# Editing a minibinder against an ACT domain

A histidine sits on one of this target's strands, a polar ring at a site rich in valines. The target is an ACT domain-containing protein from Pseudomonadota, and its partner is a 94-residue minibinder. Every structure and outcome here is a computer's prediction, not a laboratory measurement.

Target: MPAISNLPTLLAAMAPVLRPGVFVFCEMPELDGPTLAELSPVVVVQEGEAVTVVVSQDVAVAHGLTFGPAMRMISLTVHSALEAVGLTAAFATALAEAGVGANVVAGSRHDHIFVPEHQAEEAMTALKALQARSRG

Starting binder: GFREFVEQLAELAEEFAAANGGDDPAVTFAAVYEEEDGDYQAVIDVLPDGTADAVLAVEKPDGEAAEFSRTVPLSELREVVDDLLDELDEFLRR

This is the structural model for those sequences.
Amino acid sequence: MPAISNLPTLLAAMAPVLRPGVFVFCEMPELDGPTLAELSPVVVVQEGEAVTVVVSQDVAVAHGLTFGPAMRMISLTVHSALEAVGLTAAFATALAEAGVGANVVAGSRHDHIFVPEHQAEEAMTALKALQARSRG
Amino acid sequence: GFREFVEQLAELAEEFAAANGGDDPAVTFAAVYEEEDGDYQAVIDVLPDGTADAVLAVEKPDGEAAEFSRTVPLSELREVVDDLLDELDEFLRR
């Protein structure tokens, strides 16, 4: 089947999971493996000149890092970026309609959706409603 | 460019795994790169069992897109990344 014809199935089977912990984005000027191991990041992103790590807020505080707003992480299982064509657009639309700002980092097995801590319940409600609508 | 970003990510992923002593939580390493010939993405997920998923994707300006991926032991990651980059280059030459 084409990946587009699978979108309703992917949406119905998605299982949004609100992960424990509070996460923050930290821009790092320099980074190596030993430093990453100490920080235990969930995500490392390289865009142009900067590397950003996503770590627990407690870790960022303990290491004296400068960081952005407190976020919660929601995980969604994926199996292929091409099979999930449109899946990210559907998430983003549902969250935007609920007034939730989101940062999405695609992984090979999971998408990581970061939302402001104070909007985590609204985000979960919106994603579960999207899943329910897709089941028919 | 993008090849250098991906090679740097693979090195970081290997160094992270070595420093973590094999007791690895799942970590996603991602790179995003924009050029006139396309929008590029790379993902390297270090997995708890000592393997990694490497995924490279590109979308040309006309919307044509491709994804190249492998799951391999971490010891093979750099070689596989080079192979995937070669596949991506072949796609771009079409």

The binder's first strand pairs with the backbone of target Val42, Val44 and Gln46, near that histidine, His112. Its first helix covers target Leu36, and its other strands meet the target loops carrying Leu82 and Ser108.

Each variant edits the reference, the best binder so far. Edits carry forward only when a variant becomes the new reference.

## Asp53 to Asn

Binder Asp53, on the third strand, hydrogen-bonds to target Ser108 and forms a salt bridge with Arg109. Does Asn weaken predicted binding? Yes, it does.

Asn keeps the hydrogen bond but loses the salt bridge and the packing against Ser108, so the negative charge probably matters.

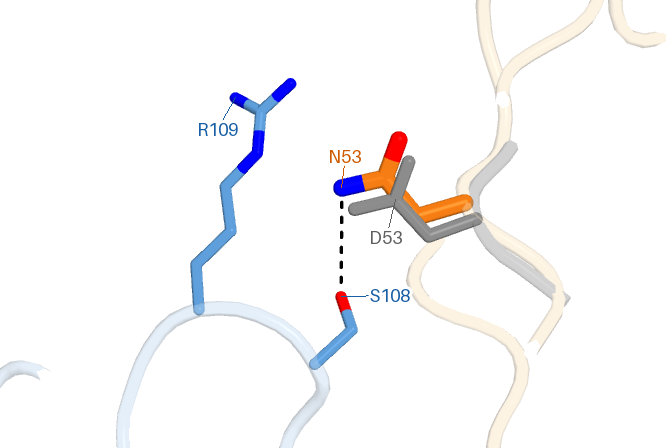
Asp53 to Asn, with the old side chain gray, the new one orange, and target Ser108 and Arg109 blue. The close-ups each come from a single predicted structure, whose polar contacts are dashed; a bond that most other predictions lack is treated as absent in the text.

## Thr28 to Trp, Phe29 to Gly, Val32 to Thr

In the binder's first strand, Thr28 and Val32 pair with the target backbone, while Phe29 rests on target Leu36 and Val44. Does predicted binding go up, go down or stay flat? Far down.

No reliable binding arrangement emerges. Crowding by Trp and loss of the Phe ring are both plausible causes.

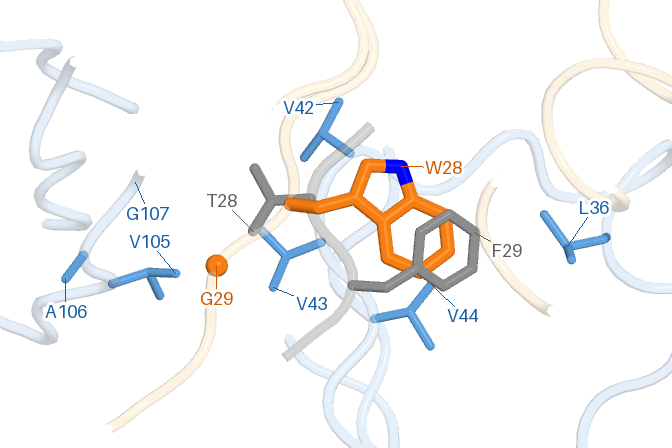
Thr28 to Trp and Phe29 to Gly, with target Leu36, Val42 and Val44.

## Glu15 to Ala, Val27 to Ile

Binder Glu15, on the first helix, hydrogen-bonds to the backbone of target Gly33, and binder Val27 lies against target Pro41. Is modelled binding better or worse after these edits? Neither; it looks about equal.

Ile still meets Pro41, while Ala only grazes Gly33, suggesting that hydrogen bond is dispensable.

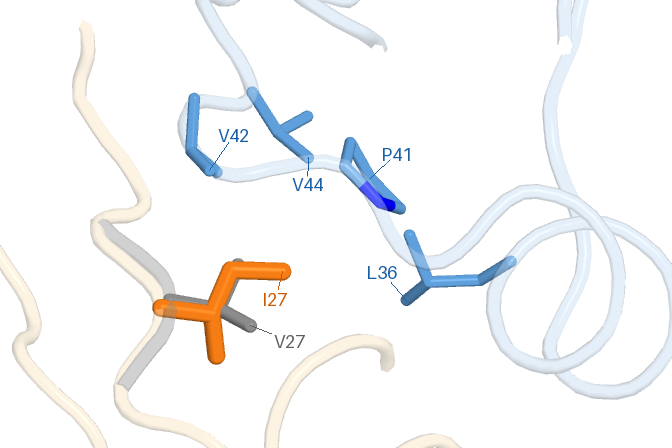
Val27 to Ile, with target Pro41 and Val42.

## Leu9 to Met, Ala26 to Phe, Glu67 to Asp

Binder Leu9 and Ala26 hardly reach the target, but fourth-strand Glu67 hydrogen-bonds to the backbone of target Ala81 and Leu82. Should we expect this variant to bind worse than the reference? Yes, worse.

Phe26 meets target His112, but Met9 and Asp67 make no lasting contact. Asp may be too short to reach the loop, though its effect is not isolated.

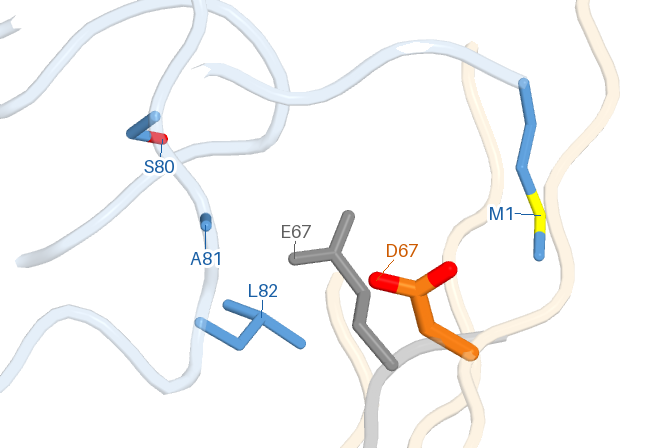
Glu67 to Asp, with target Ser80, Ala81 and Leu82.

## Thr28 to Leu

Besides pairing with the target strand, binder Thr28 hydrogen-bonds to target His112. Is Leu a predicted upgrade? No, a large downgrade.

Leu presses against target Gly107 and His112, the position's hydrogen bonds disappear, and the binder shifts. A larger side chain without a hydroxyl apparently fits poorly where the strands meet.

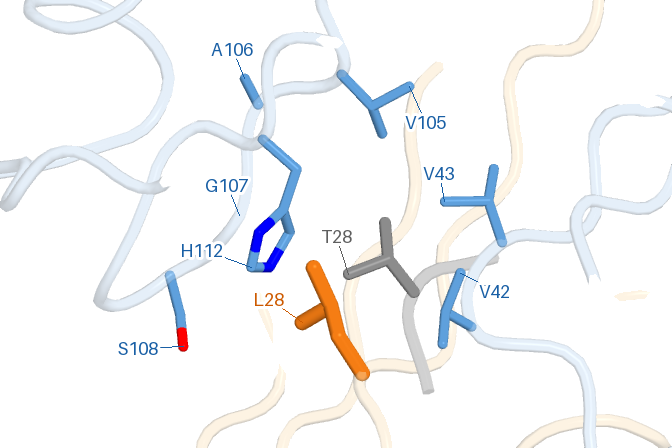
Thr28 to Leu, with target Val42, Gly107 and His112.

## Ala26 to Phe, Thr28 to Ala, Leu47 to Met

Binder Ala26 and Leu47 skim target Val42 and Arg109 respectively, while Thr28 bonds to target His112. Do these edits make a weaker binder in the model? Yes, much weaker.

The binder cannot be placed with confidence. Losing the threonine is a reasonable suspect, though the other edits may contribute.

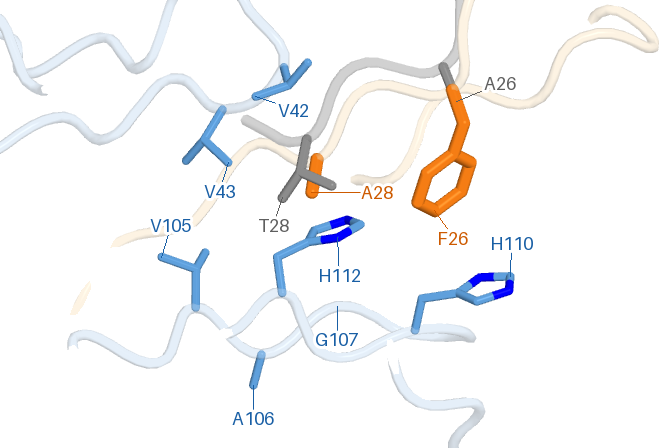
Thr28 to Ala and Ala26 to Phe, with target Val42 and His112.

## Phe5 to Gln, Leu9 to Phe, Phe16 to Tyr

Along the binder's first helix, Phe5 lies on target Gln46 and Gly48, Leu9 brushes Gln46, and Phe16 covers target Leu36 and Ala37. Is computed binding up, down or flat? Up, and this variant becomes the reference.

Gln5 and Phe9 both pack against Gln46, and Tyr16 keeps the old ring's contacts. The larger residue at position 9 may fill space better, but the edits share the credit.

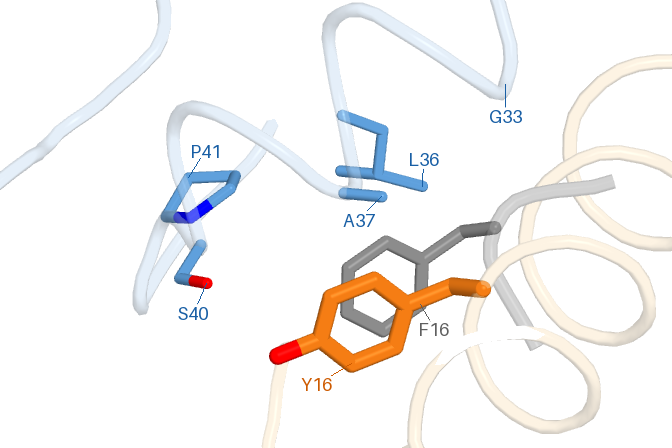
Phe16 to Tyr, with target Leu36 and Ala37.

## Glu15 to Tyr, Ala30 to Thr

Binder Glu15 now only grazes target Gly33, and binder Ala30 pairs with the backbone of target Val44 and Gln46. Do the edits leave predicted binding better or worse? Neither; it is about the same.

Tyr settles on target Gly33 and Pro34, and Thr adds contact with target Val45. More contact does not automatically make a better design.

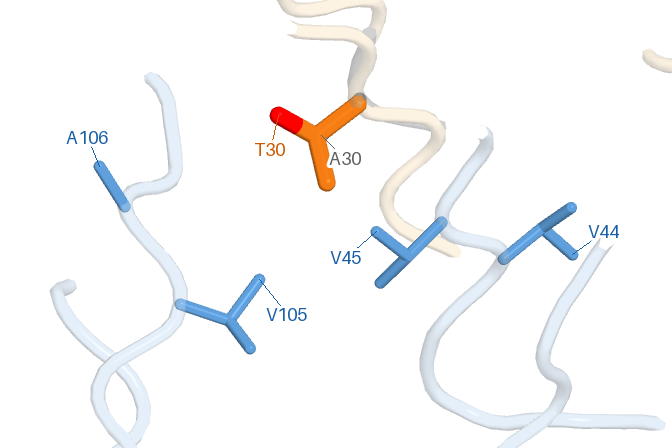
Ala30 to Thr, with target Val44 and Val45.

## Asp24 to Pro

Binder Asp24 sits in the loop before the first strand, without lasting target contact. Is the Pro variant expected to bind worse? No, better, and it becomes the reference.

Pro also stays clear of the target, but binder Val27, Thr28 and Glu67 gain packing against target Pro41, His112 and Ser80 respectively. Proline restricts the backbone, so it may steady the entry into the strand.

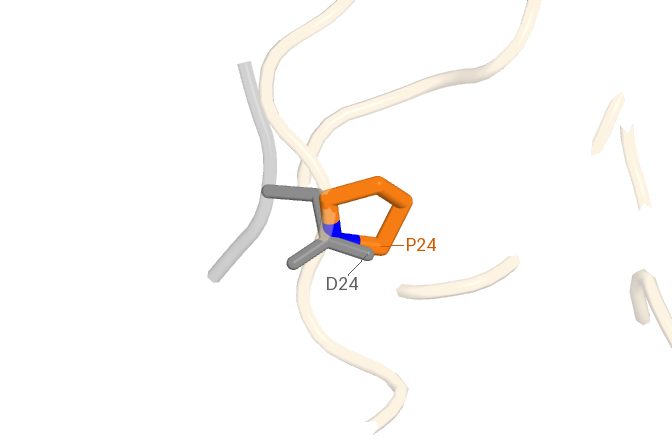
Asp24 to Pro, with no target residue near enough to draw.

## Gln41 to Trp, Asp45 to His, Thr71 to Ile

Binder Asp45, on the second strand, hydrogen-bonds to the backbone and side chain of target Ser108, while binder Gln41 and Thr71 make only glancing contacts. Is this set a predicted upgrade? No, a steep downgrade.

Trp41 finds target Val85, but His45 and Ile71 hold nothing steadily. The likeliest cost is losing the carboxylate that gripped Ser108.

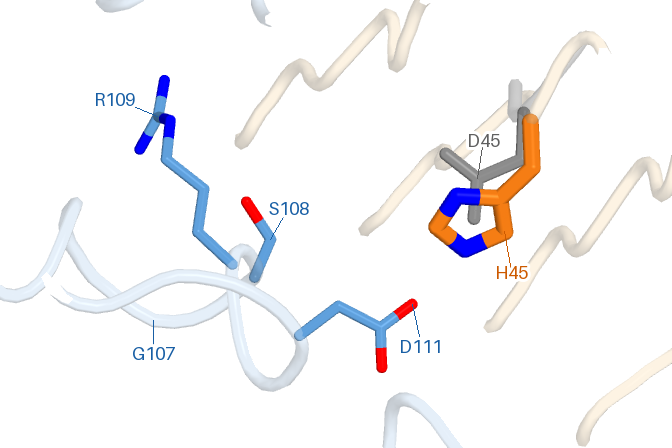
Asp45 to His, with target Gly107, Ser108 and Arg109.

## Phe9 to Tyr, Asp45 to Pro, Asp53 to Ser

In this reference, binder Phe9 lightly touches target Val44 and Gln46, and both aspartates hold the target's Ser108 loop. Do the edits weaken modelled binding? Yes, greatly.

Tyr9 gains a hydrogen bond to the Gln46 backbone, but Pro45 and Ser53 let go of the loop. That loss probably dominates, and proline may also distort its strand.

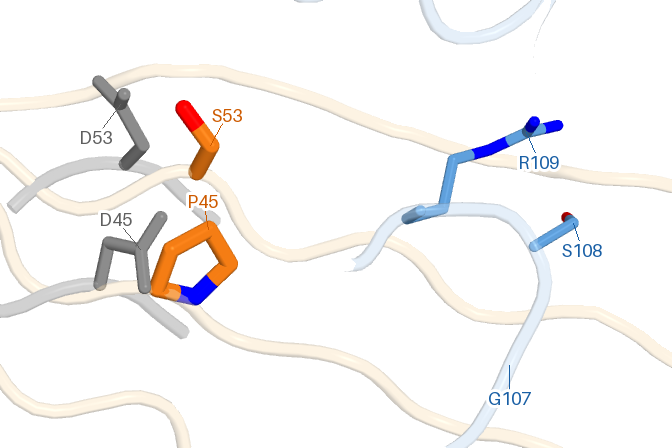
Asp45 to Pro and Asp53 to Ser, with target Ser108 and Arg109.

## Val32 to Ile

Binder Val32 pairs with the backbone of target Gln46. Does Ile send predicted binding up or down, or leave it flat? Flat.

The backbone bond remains. Both side chains are branched and suit a strand, which may explain the tolerance.

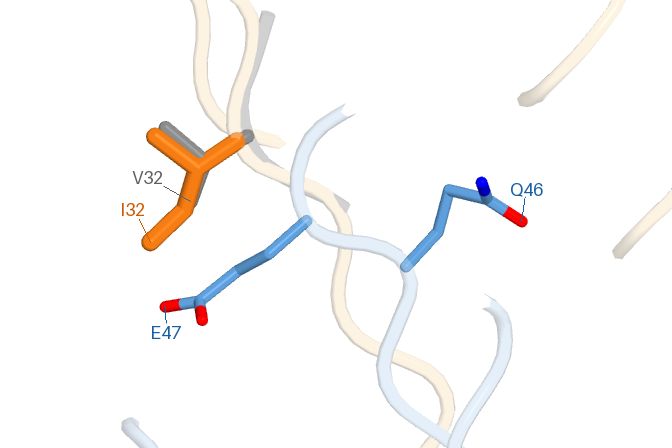
Val32 to Ile, with target Gln46 and Glu47.

## Gln8 to Arg, Ala31 to Val

Gln8, on the binder's first helix, now has no stable target contact, and binder Ala31 just reaches target Gln46. Is computed binding better or worse with these edits? Better, making this the reference.

Arg8 only brushes target Leu31, and Val31 remains marginal. However, binder Gln5 gains a hydrogen bond to the backbone of target Gly48, and Phe9 packs against target Val45 and Gln46. The benefit may be indirect, through a better-seated helix.

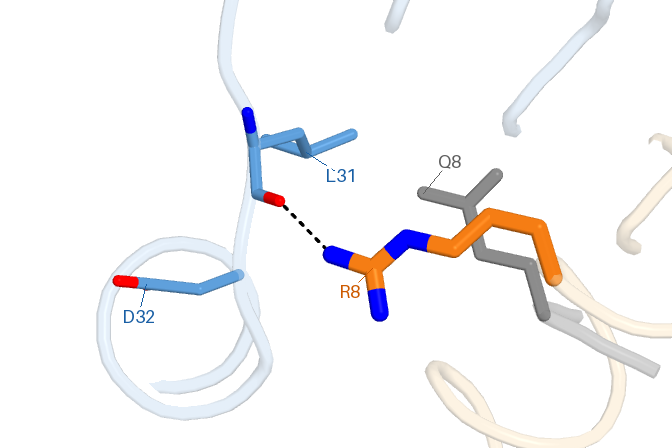
Gln8 to Arg, with target Leu31 and Asp32.

## Leu12 to Met, Thr28 to Ser, Val43 to Leu

Binder Leu12 nestles against target Leu31, Asp32 and Leu36. Binder Thr28 holds target His112, and binder Val43 meets target Gly107 and Ser108. Should this variant bind worse in the model? Yes, worse than the reference.

Met keeps the same partners. Ser preserves the strand pairing but loses His112, and Leu43 loses Ser108. Threonine's methyl group may help aim its hydroxyl, though this variant cannot separate the causes.

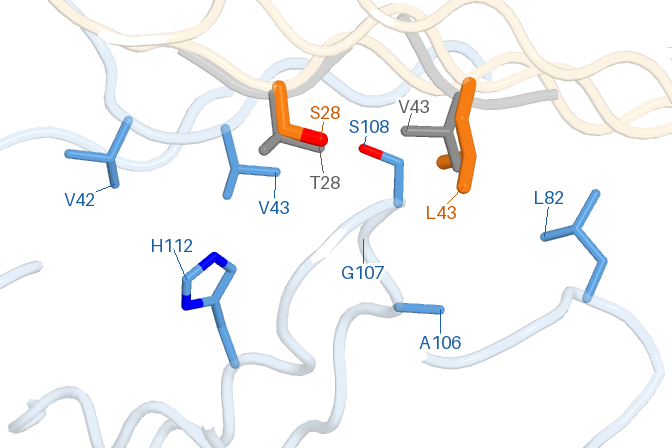
Thr28 to Ser and Val43 to Leu, with target Gly107, Ser108 and His112.

## Phe9 to Trp, Leu12 to Phe, Ala30 to Thr

Binder Phe9 spans target Val44 through Gln46, Leu12 reaches target Leu36, and Ala30 pairs with the target strand. Are the larger side chains a predicted upgrade? No, a major downgrade.

Trp9 loses target Val45, which Thr30 now touches, and Phe12 loses Leu36. Since Thr30 was tolerated earlier, suspicion falls on the bulkier helix residues.

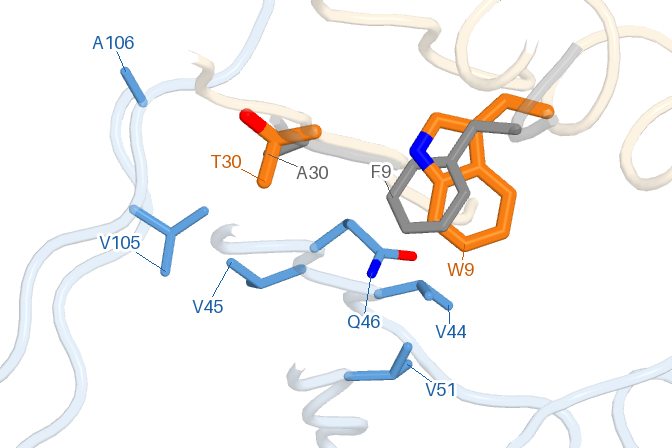
Ala30 to Thr and Phe9 to Trp, with target Val44, Val45 and Gln46.

## Glu15 to Arg, Phe29 to His, Asp45 to Gln

Binder Glu15 and Asp45 hydrogen-bond to target Gly33 and Ser108 respectively, and Phe29 covers target Leu36 and Val44. Do these edits weaken predicted binding? Yes, severely.

The model finds no dependable placement, so new contacts are unknown. A polar ring on a hydrophobic patch and the missing Asp45 carboxylate could each contribute.

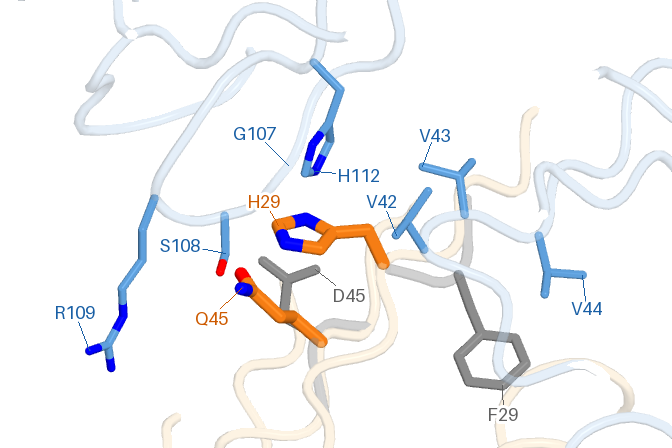
Phe29 to His and Asp45 to Gln, laid onto the reference's pose, with target Val44 and Ser108.

## Leu12 to Tyr, Ala26 to Ser, Ala30 to Lys

Binder Leu12 sits against target Leu31, Asp32 and Leu36, loop residue Ala26 skims target Pro41, and Ala30 pairs with the target strand. Is expected binding up, down or flat? Sharply down.

Tyr adds a hydrogen bond to the Leu31 backbone and Lys meets target Val45, while Ser stays peripheral. Elsewhere, the bond to target Gly48 and the packing on target His112 disappear. Added bulk, or a charge among valines, may unsettle the fit.

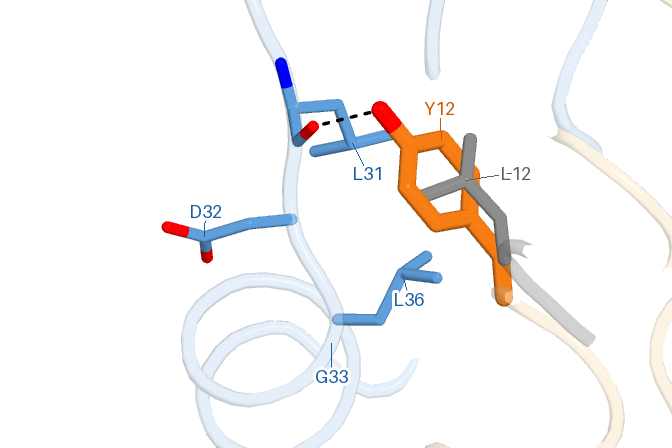
Leu12 to Tyr, with target Leu31, Asp32 and Leu36.

## Glu15 to Arg, Val32 to Gly

Binder Glu15 bonds to target Gly33, while Val32 pairs with target Gln46 and leans on Glu47. Does this variant come out better or worse in predicted binding? Worse.

Arg barely reaches Gly33, and Gly32 loses steady contact. Flexible glycine probably frays the strand, since earlier variants tolerated replacing Glu15, though not with Arg.

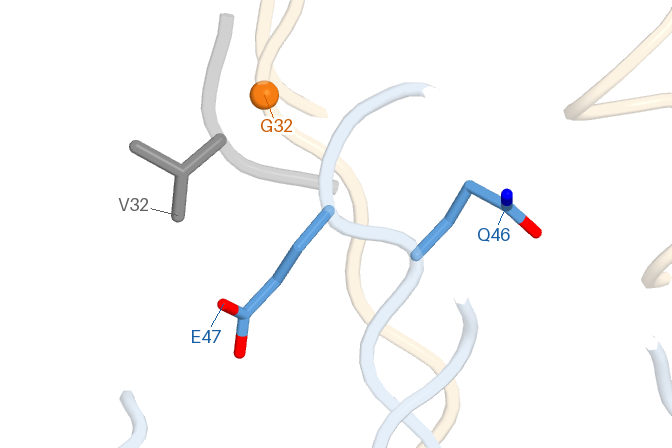
Val32 to Gly, with target Gln46 and Glu47.

## What this target wants

The best design carries Phe5 to Gln, Gln8 to Arg, Leu9 to Phe, Phe16 to Tyr, Asp24 to Pro and Ala31 to Val. It is predicted to bind far better than the start, with a confidently modelled interface.

Final binder: GFREQVERFAELAEEYAAANGGDPPAVTFAVVYEEEDGDYQAVIDVLPDGTADAVLAVEKPDGEAAEFSRTVPLSELREVVDDLLDELDEFLRR

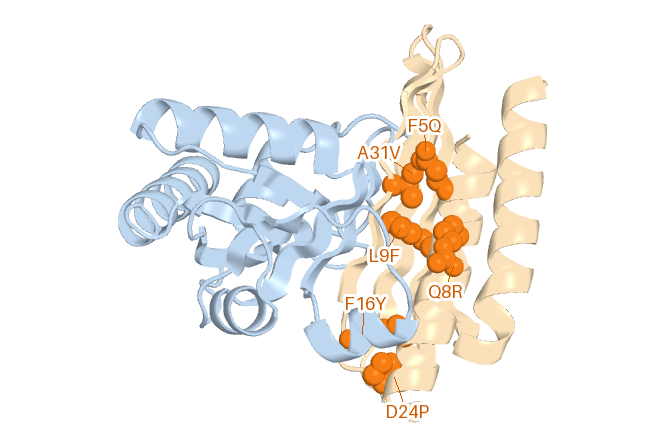
The final complex, with the target pale blue, the binder pale orange and the changed side chains as orange spheres.

The predictions favor a binder that extends the target's sheet through positions 28, 30 and 32. That means Thr28 beside target His112, hydrophobic Phe29 over target Leu36 and Val44, a small residue at 30, and Val or Ile at 32. Pro24 helps from the preceding loop without direct contact.

They also favor carboxylates facing the target's loops: Asp45 and Asp53 at target Ser108 and Arg109, and the longer Glu67 near target Ser80 and Leu82. On the binder's helix, Gln5, Phe9, Leu12 and Tyr16 supply the preferred packing, while position 15 looks more forgiving.

The predictions argue against replacing Thr28 or neutralizing Asp53. With less certainty, because those edits came in groups, they also discourage replacing Asp45, putting glycine in the pairing strand, and enlarging Phe9 and Leu12 into bigger aromatics.